The target was an ABM domain-containing protein with this sequence: MPYTNSAASNLNHGFAVAINIVAKEGKGDAMAEILRGLIEPTMSEEGVKFFVPYRSPTDPLSFFVYELYVDEAGWEAHNNAPHFLDVVDELVSLAAHRQRIPFVPFA

The starting binder was a nanobody, numbered sequentially along its chain: QVQLQESGGGLVQPGGSLRLSCAASGFTSKFDYFSWVRQAPGEGREWVSGIDSNGRIKDYADSVKGRFTIARDNVKNTLYLLMDSLKSDDTAVYYCAKSATDFSGLLDIPGISWGQGTQVTVSS

All structures and binding outcomes described here are computational estimates, and none has been measured.

Round 1 made three mutations in the binder: Phe31→Trp in CDR1, and Ala100→Glu and Thr101→Tyr in CDR3. Phe31 had rested against the target's Phe15, Glu72 and Trp75, Ala100 had grazed its Pro102, and Thr101 had touched its Ile101 and hydrogen-bonded to its Gln99. The modelled interface improved, and this variant became the baseline. Trp31 kept the same neighbours and added a hydrogen bond to target Glu72, while Tyr101 retained only target Ile101. Binder Gly105 and Leu106 gained contacts with target His97 and Gln99, respectively. Tryptophan offers a hydrogen-bond donor that phenylalanine lacks, which may have helped, although no mutation was tested alone.

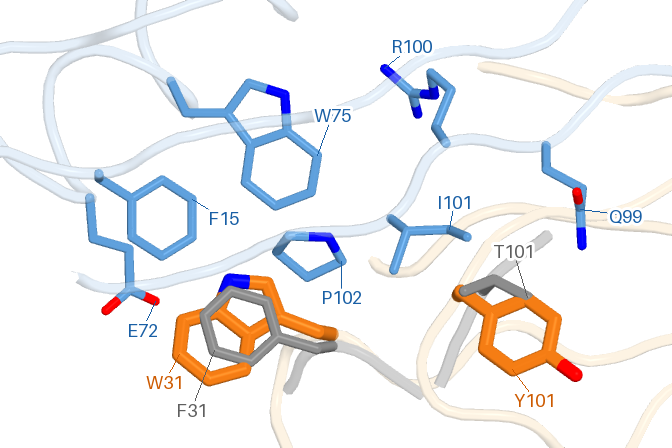
Phe31→Trp and Thr101→Tyr near target Phe15, Glu72, Trp75 and Ile101, with old side chains gray, new ones orange and target residues blue. Each close-up shows one of several predicted models, with close polar atoms joined by dashes; the text counts only contacts that most of the models share.

Round 2 paired Asp59→Met in CDR2 with Leu106→Ser in CDR3. Asp59 had touched target Val92 and formed a salt bridge with target Arg98, while Leu106 lay against target His97 and Gln99. The modelled interface deteriorated sharply. No reliable binding arrangement emerged, so there were no new contacts to explain why.

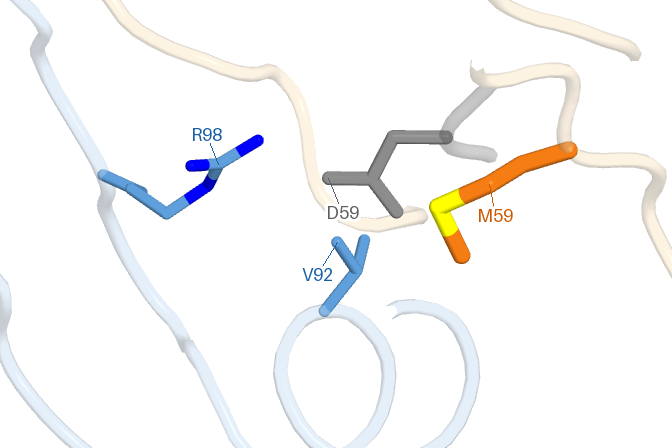
Asp59→Met beside target Val92 and Arg98.

Round 3 combined Lys30→Arg in CDR1, Ile57→Phe in CDR2, and Ser104→Thr and Ile109→Pro in CDR3. Lys30 had formed salt bridges with the target's Glu72 and Glu76, Ile57 had contacted its Phe84 and Val88, Ser104 had shared a backbone hydrogen bond with its Arg98, and Ile109 had brushed its Gln99. A large deterioration of the modelled interface followed, leaving the nanobody's placement uncertain. A bulky ring at 57 or a proline constraining CDR3 could have disturbed the fit.

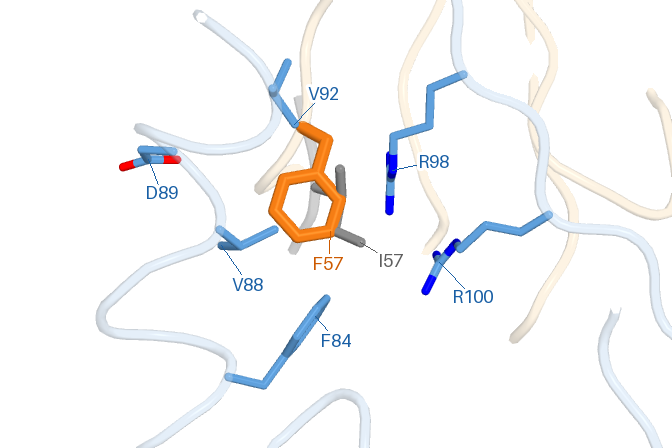
Ile57→Phe near target Phe84, Val88 and Val92.

In round 4, Lys30→Arg and Asp59→Met accompanied Asp102→Glu in CDR3. All three original residues had made salt bridges: Lys30 with target Glu72 and Glu76, Asp59 with target Arg98, and Asp102 with target Arg98 and Arg100. The modelled interface deteriorated, and the complex could not be modelled with confidence. Two mutations preserved charge and one removed it, but their effects could not be separated.

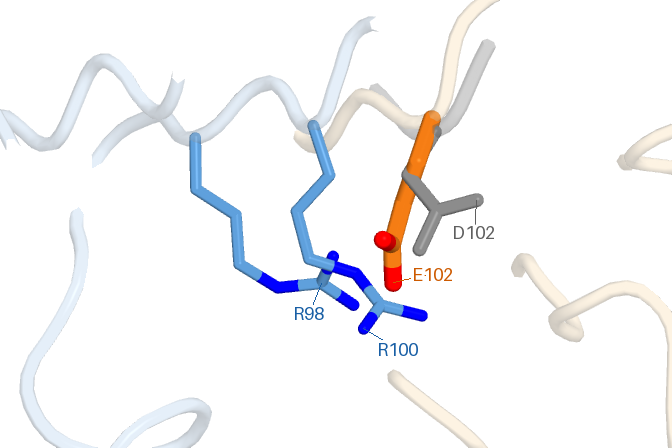
Asp102→Glu beside target Arg98 and Arg100, with the variant overlaid on the baseline's pose.

Round 5 introduced Asp52→Glu and Asn54→Gln in CDR2, along with Ser104→Phe. Asp52 had paired with target Arg100, Asn54 had no steady partner, and Ser104 had bonded to the backbone of target Arg98. Here the modelled interface deteriorated, with no dependable pose. All three side chains grew, so crowding was a plausible cause, particularly at 104, where the two backbones ran close together.

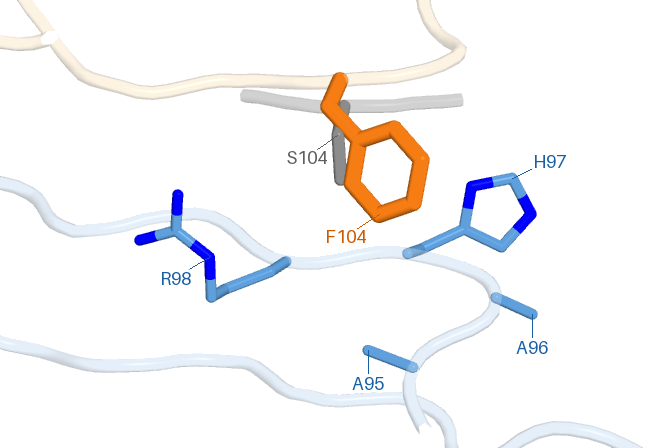
Ser104→Phe near target Ala96, His97 and Arg98.

Round 6 tested Trp31→Leu with Asp102→Glu. Trp31 had sat against the target's Phe15, Glu72 and Trp75, and Asp102 had bridged its Arg98 and Arg100. The modelled interface held about level, and the baseline stayed. Glu102 kept both salt bridges and a backbone hydrogen bond to target Arg100, suggesting that either acid could serve. Leu31 lost target Phe15 and the hydrogen bond to Glu72, and the contacts gained by binder Gly105 and Leu106 disappeared. Leucine's remaining packing apparently sufficed in this combination.

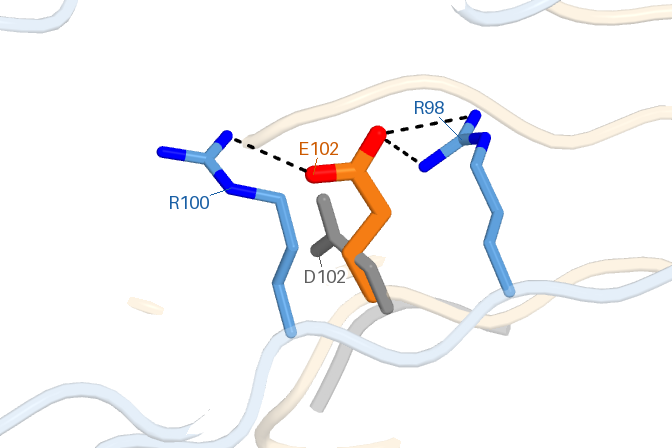
Asp102→Glu with the target's Arg98 and Arg100.

Round 7 brought together Tyr33→Leu in CDR1, Asp59→Leu and Asp102→Gly. Tyr33 had only skimmed target Arg98, whereas both aspartates formed salt bridges with it, and Asp102 also held target Arg100. The modelled interface deteriorated severely, and no convincing complex was found. Removing two negative charges beside the target's arginines was a likely cause, and glycine may also have loosened CDR3.

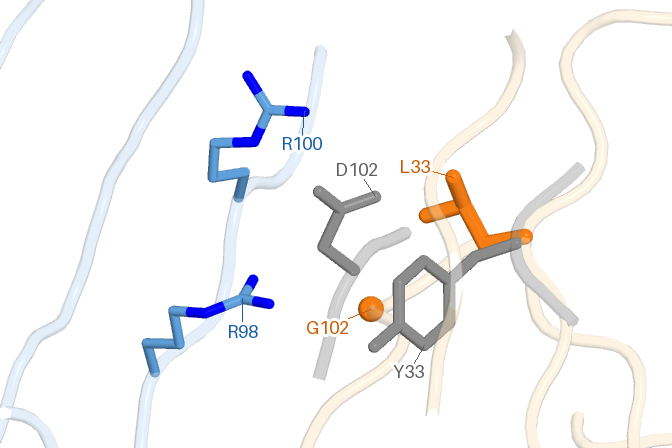
Asp102→Gly and Tyr33→Leu near target Arg98 and Arg100, overlaid on the baseline's pose.

The mutations of round 8 were Trp31→Tyr, Ile57→Leu, Tyr101→Thr and Ser104→Thr. On the target, Trp31 had contacted Phe15, Glu72 and Trp75; Ile57 had met Phe84 and Val88; Tyr101 had touched Ile101; and Ser104 had bonded to Arg98. Together they made the modelled interface deteriorate, without a trustworthy pose to inspect. Threonine branches next to the backbone and might have hindered the pairing at 104, but here, as in round 3, three other mutations came with it.

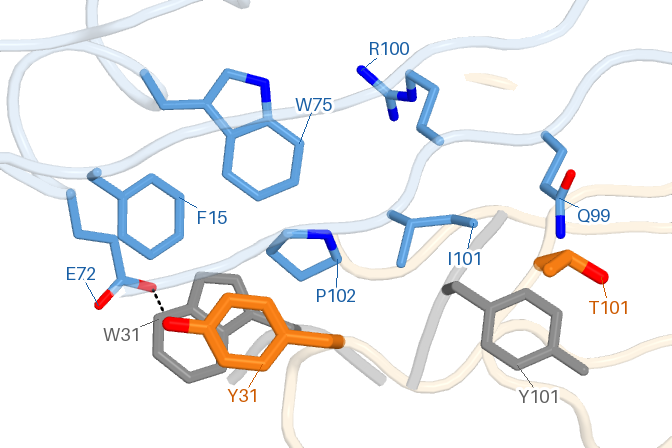
Trp31→Tyr and Tyr101→Thr near target Phe15, Glu72, Trp75 and Ile101.

Round 9 applied Trp31→Arg and, in CDR3, Tyr101→Gln, Asp102→Asn and Phe103→Tyr. Trp31 had covered the target's Phe15, Glu72 and Trp75, Tyr101 had met its Ile101, Asp102 had paired with its Arg98 and Arg100, and Phe103 had lightly touched its Arg98 and Gln99. The modelled interface deteriorated greatly, and the binder could not be placed reliably. Asparagine resembles aspartate but lacks its charge, so lost salt bridges may have contributed, as may the removal of two aromatic side chains.

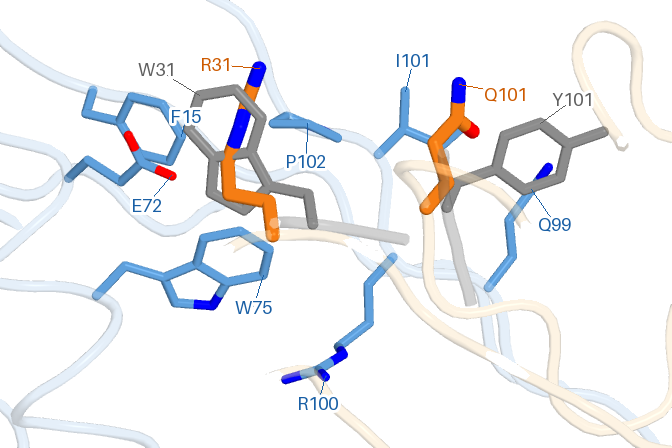
Trp31→Arg and Tyr101→Gln near target Phe15, Glu72, Trp75 and Ile101.

Round 10 joined Asp52→Arg to Leu106→Ser. Asp52 had made a salt bridge with the target's Arg100, and Leu106 had leaned on its His97 and Gln99. The result was a steep deterioration of the modelled interface. This pair reversed a charge and shortened a nonpolar side chain, but without a credible pose the cause remained open.

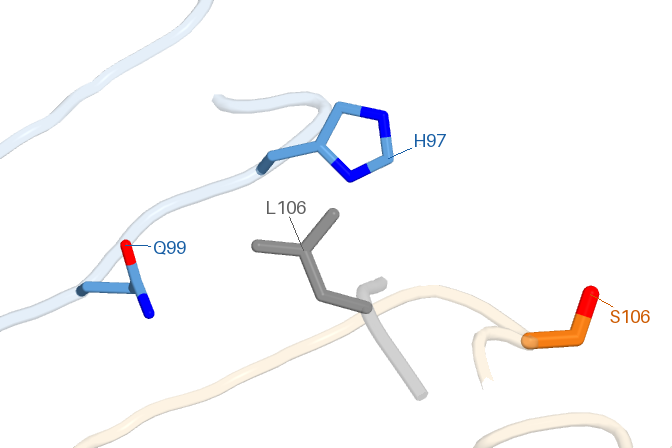
Leu106→Ser beside target His97 and Gln99, overlaid on the baseline's pose.

Round 11 tried Ile57→Leu with Asp102→Glu. Ile57 had nestled against target Phe84 and Val88, while Asp102 engaged target Arg98 and Arg100. Overall, the modelled interface was essentially unchanged, so neither mutation was kept. Leu57 touched only target Val88, and Glu102 preserved the aspartate's interactions. Binder Ile109 replaced Leu106 against target Gln99, and Gly105 lost its bond to target His97. Both mutations conserved side-chain chemistry, which probably explained the tolerance.

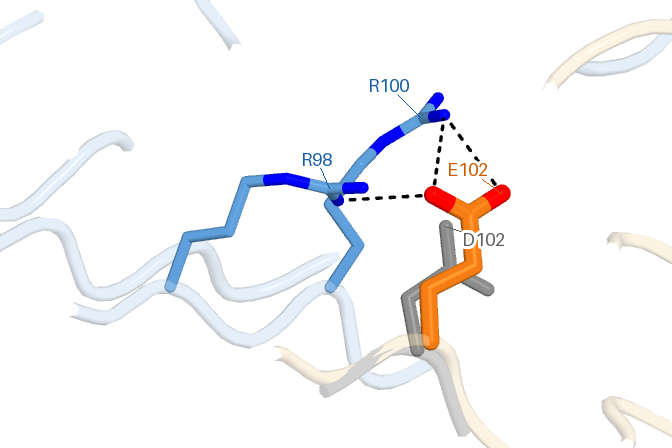
Asp102→Glu next to target Arg98 and Arg100.

Round 12 made Lys30→Arg, Trp31→Asn and Leu106→Gln. Lys30 had paired with the target's Glu72 and Glu76, Trp31 had lain against its Phe15, Glu72 and Trp75, and Leu106 had touched its His97 and Gln99. The modelled interface deteriorated. Among those target partners, Arg30 kept only Glu76, Asn31 lost Phe15, and Gln106 kept only His97. Asn31 still hydrogen-bonded to target Glu72, and binder Asn54 and Arg56 gained contacts with target Asn80 and Leu85, respectively. These apparently could not offset the reduced packing and the lost salt bridge.

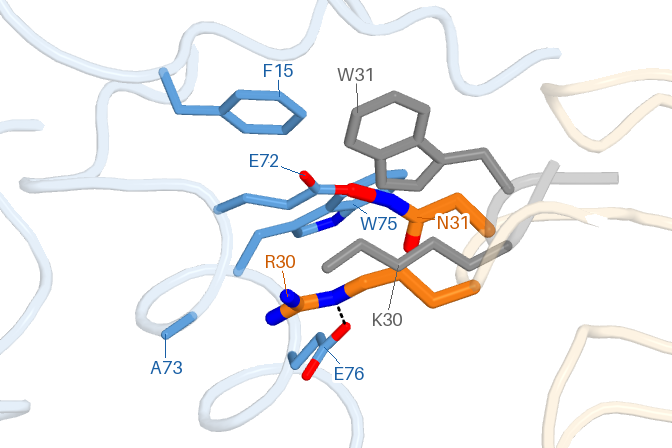
Trp31→Asn and Lys30→Arg near target Phe15, Glu72, Trp75 and Glu76.

Round 13 changed two neighbours, with Tyr101→Ile and Asp102→Glu. Tyr101 had contacted the target's Ile101, and Asp102 had held Arg98 and Arg100 on the same target strand. The modelled interface improved, and both mutations entered the baseline. The binder's new Ile101 met the target's Ile101, while Glu102 kept the salt bridges and added packing against target Arg98. Contacts at binder positions 105, 106 and 109 shifted as in round 11. A compact hydrophobic residue beside a longer acid may have fitted the strand better, though neither was tested alone.

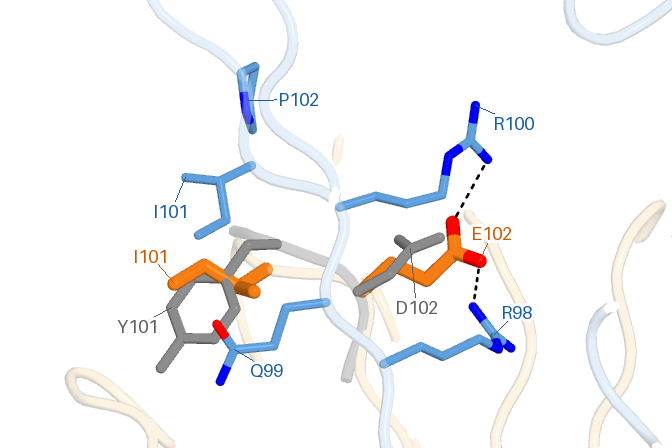
Asp102→Glu and Tyr101→Ile along target Arg98, Gln99, Arg100 and Ile101.

Round 14 altered CDR2 with Asp52→Arg, Asn54→Ser, Ile57→Leu and Asp59→Met. In this baseline, neither Asp52 nor Asn54 had a steady target contact. Ile57 touched the target's Phe84 and Val88, and Asp59 touched its Val92 and paired with its Arg98. An improvement in the modelled interface carried all four into the baseline.

Leu57 now reached target Leu85 as well, Met59 lay against target Val88 and Val92, and Arg52 met target Trp75 despite the like charge of nearby target Arg100. Ser54 remained unengaged. Framework residues Trp47 and Asp62 gained contacts with target Val92 and Ser93, respectively, while binder Arg56 and Ser104 each lost a hydrogen bond and Glu102 lost some packing. Broader coverage of the nonpolar helical surface plausibly outweighed the lost polar contacts. Arg52 and Met59 had both appeared in poorer variants, so their value probably depended on their surroundings.

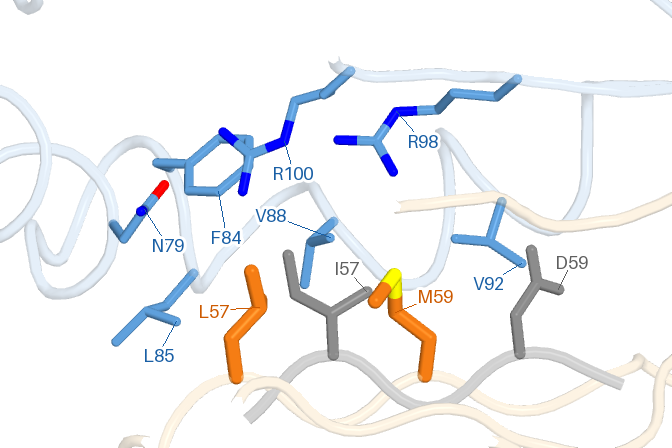
Ile57→Leu and Asp59→Met near target Phe84, Leu85, Val88 and Val92.

Round 15 combined Lys30→Arg with Glu102→Ile. Lys30 had formed a salt bridge with target Glu72, and Glu102 had done so with target Arg98 and Arg100. The modelled interface deteriorated markedly, leaving no reliable pose. Isoleucine cannot balance the arginines' charge, a likely reason that echoed rounds 7 and 9. Arg30 could also have contributed, having appeared only in poorer variants.

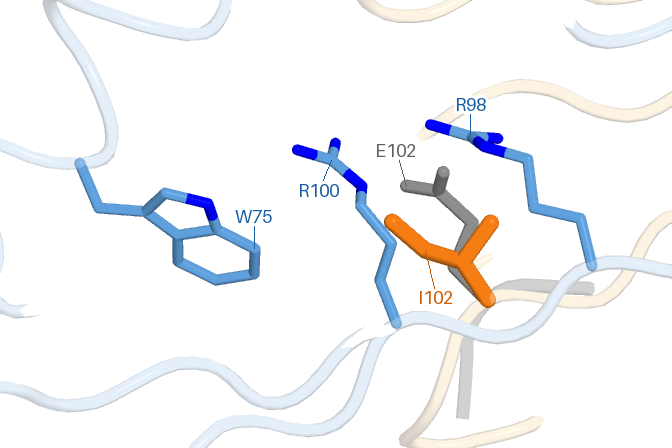
Glu102→Ile near target Trp75, Arg98 and Arg100, overlaid on the baseline's pose.

Round 16 introduced Leu57→Phe, Met59→Gly and Ile109→Arg. Between them, Leu57 and Met59 had covered target Phe84, Leu85, Val88 and Val92, while Ile109 rested on target Gln99. The deterioration of the modelled interface was large, and the binding arrangement became uncertain. Phenylalanine may have crowded the helix, glycine offered no side chain to cover it, and arginine may have been unwelcome near an already positive strand.

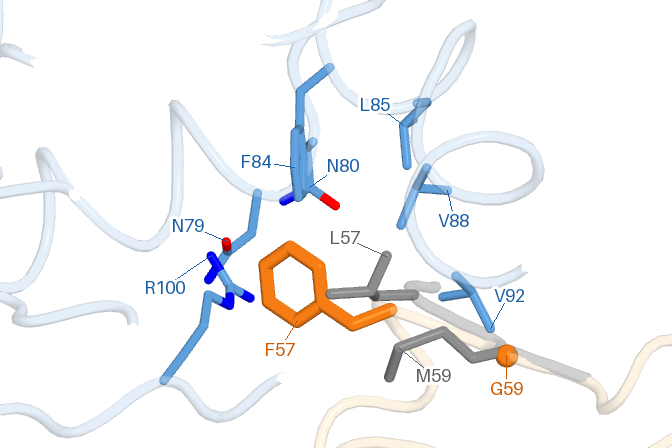
Leu57→Phe and Met59→Gly near target Phe84, Leu85, Val88 and Val92, overlaid on the baseline's pose.

Round 17 made Glu100→Ser and Leu106→Ser in CDR3. Glu100 had no steady partner, and Leu106 had touched target His97. The modelled interface improved, and both mutations were kept. Ser100 also lacked a steady contact, but Ser106 stayed against target His97 and used its backbone to hydrogen-bond with that residue and the backbone of target Ala96. Binder Ser104 additionally reached target Val92. Smaller side chains may have let the loop settle against the strand. Since Leu106→Ser had also featured in rounds 2 and 10, any benefit probably depended on context.

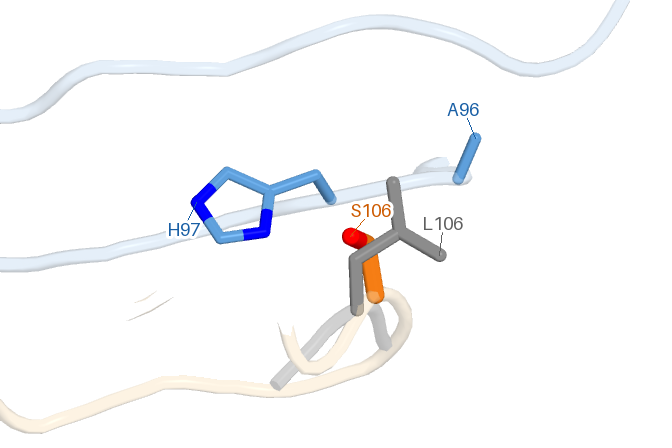
Leu106→Ser beside target Ala96 and His97.

The best design accumulated the mutations of rounds 1, 13, 14 and 17, and its confidently modelled interface was greatly improved over the start. Its sequence was: QVQLQESGGGLVQPGGSLRLSCAASGFTSKWDYFSWVRQAPGEGREWVSGIRSSGRLKMYADSVKGRFTIARDNVKNTLYLLMDSLKSDDTAVYYCAKSSIEFSGSLDIPGISWGQGTQVTVSS

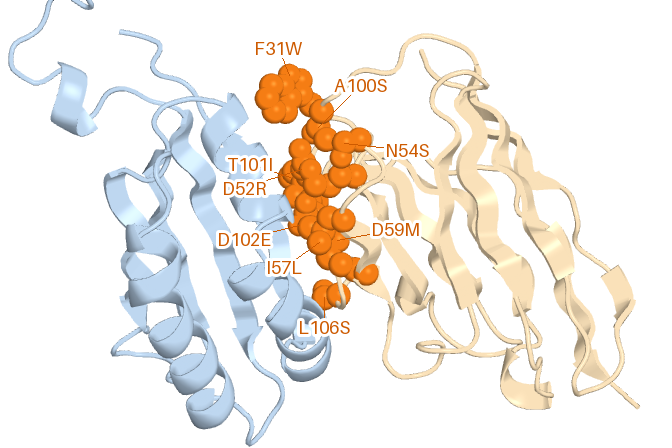
The whole final complex, with the target pale blue, the binder pale orange and side chains that differ from the start as orange spheres.

Taken together, the predictions favored an acid at binder position 102, facing target Arg98 and Arg100. Aspartate and glutamate both served, whereas every variant without that charge fared far worse. Along the same target strand, they favored a hydrophobic residue at 101 and small serines at 104 and 106, whose backbones paired with target Arg98 and Ala96. The target's helical patch of Phe84, Val88 and Val92 suited flexible nonpolar side chains, with leucine at 57 and methionine at 59, supported by framework Trp47. In CDR1, the preference was for a sizeable hydrophobic residue at 31, with tryptophan reaching target Phe15, and for lysine at 30 opposite target Glu72. Binder Arg52 against target Trp75, and Asp62 against target Lys24 and Ser93, extended the interface.

The predictions disfavored combinations containing an uncharged residue at 102, phenylalanine at 57, a larger residue at 104, arginine at 30, or arginine or asparagine at 31. Because every round changed several positions, these preferences applied to combinations more firmly than to any single mutation.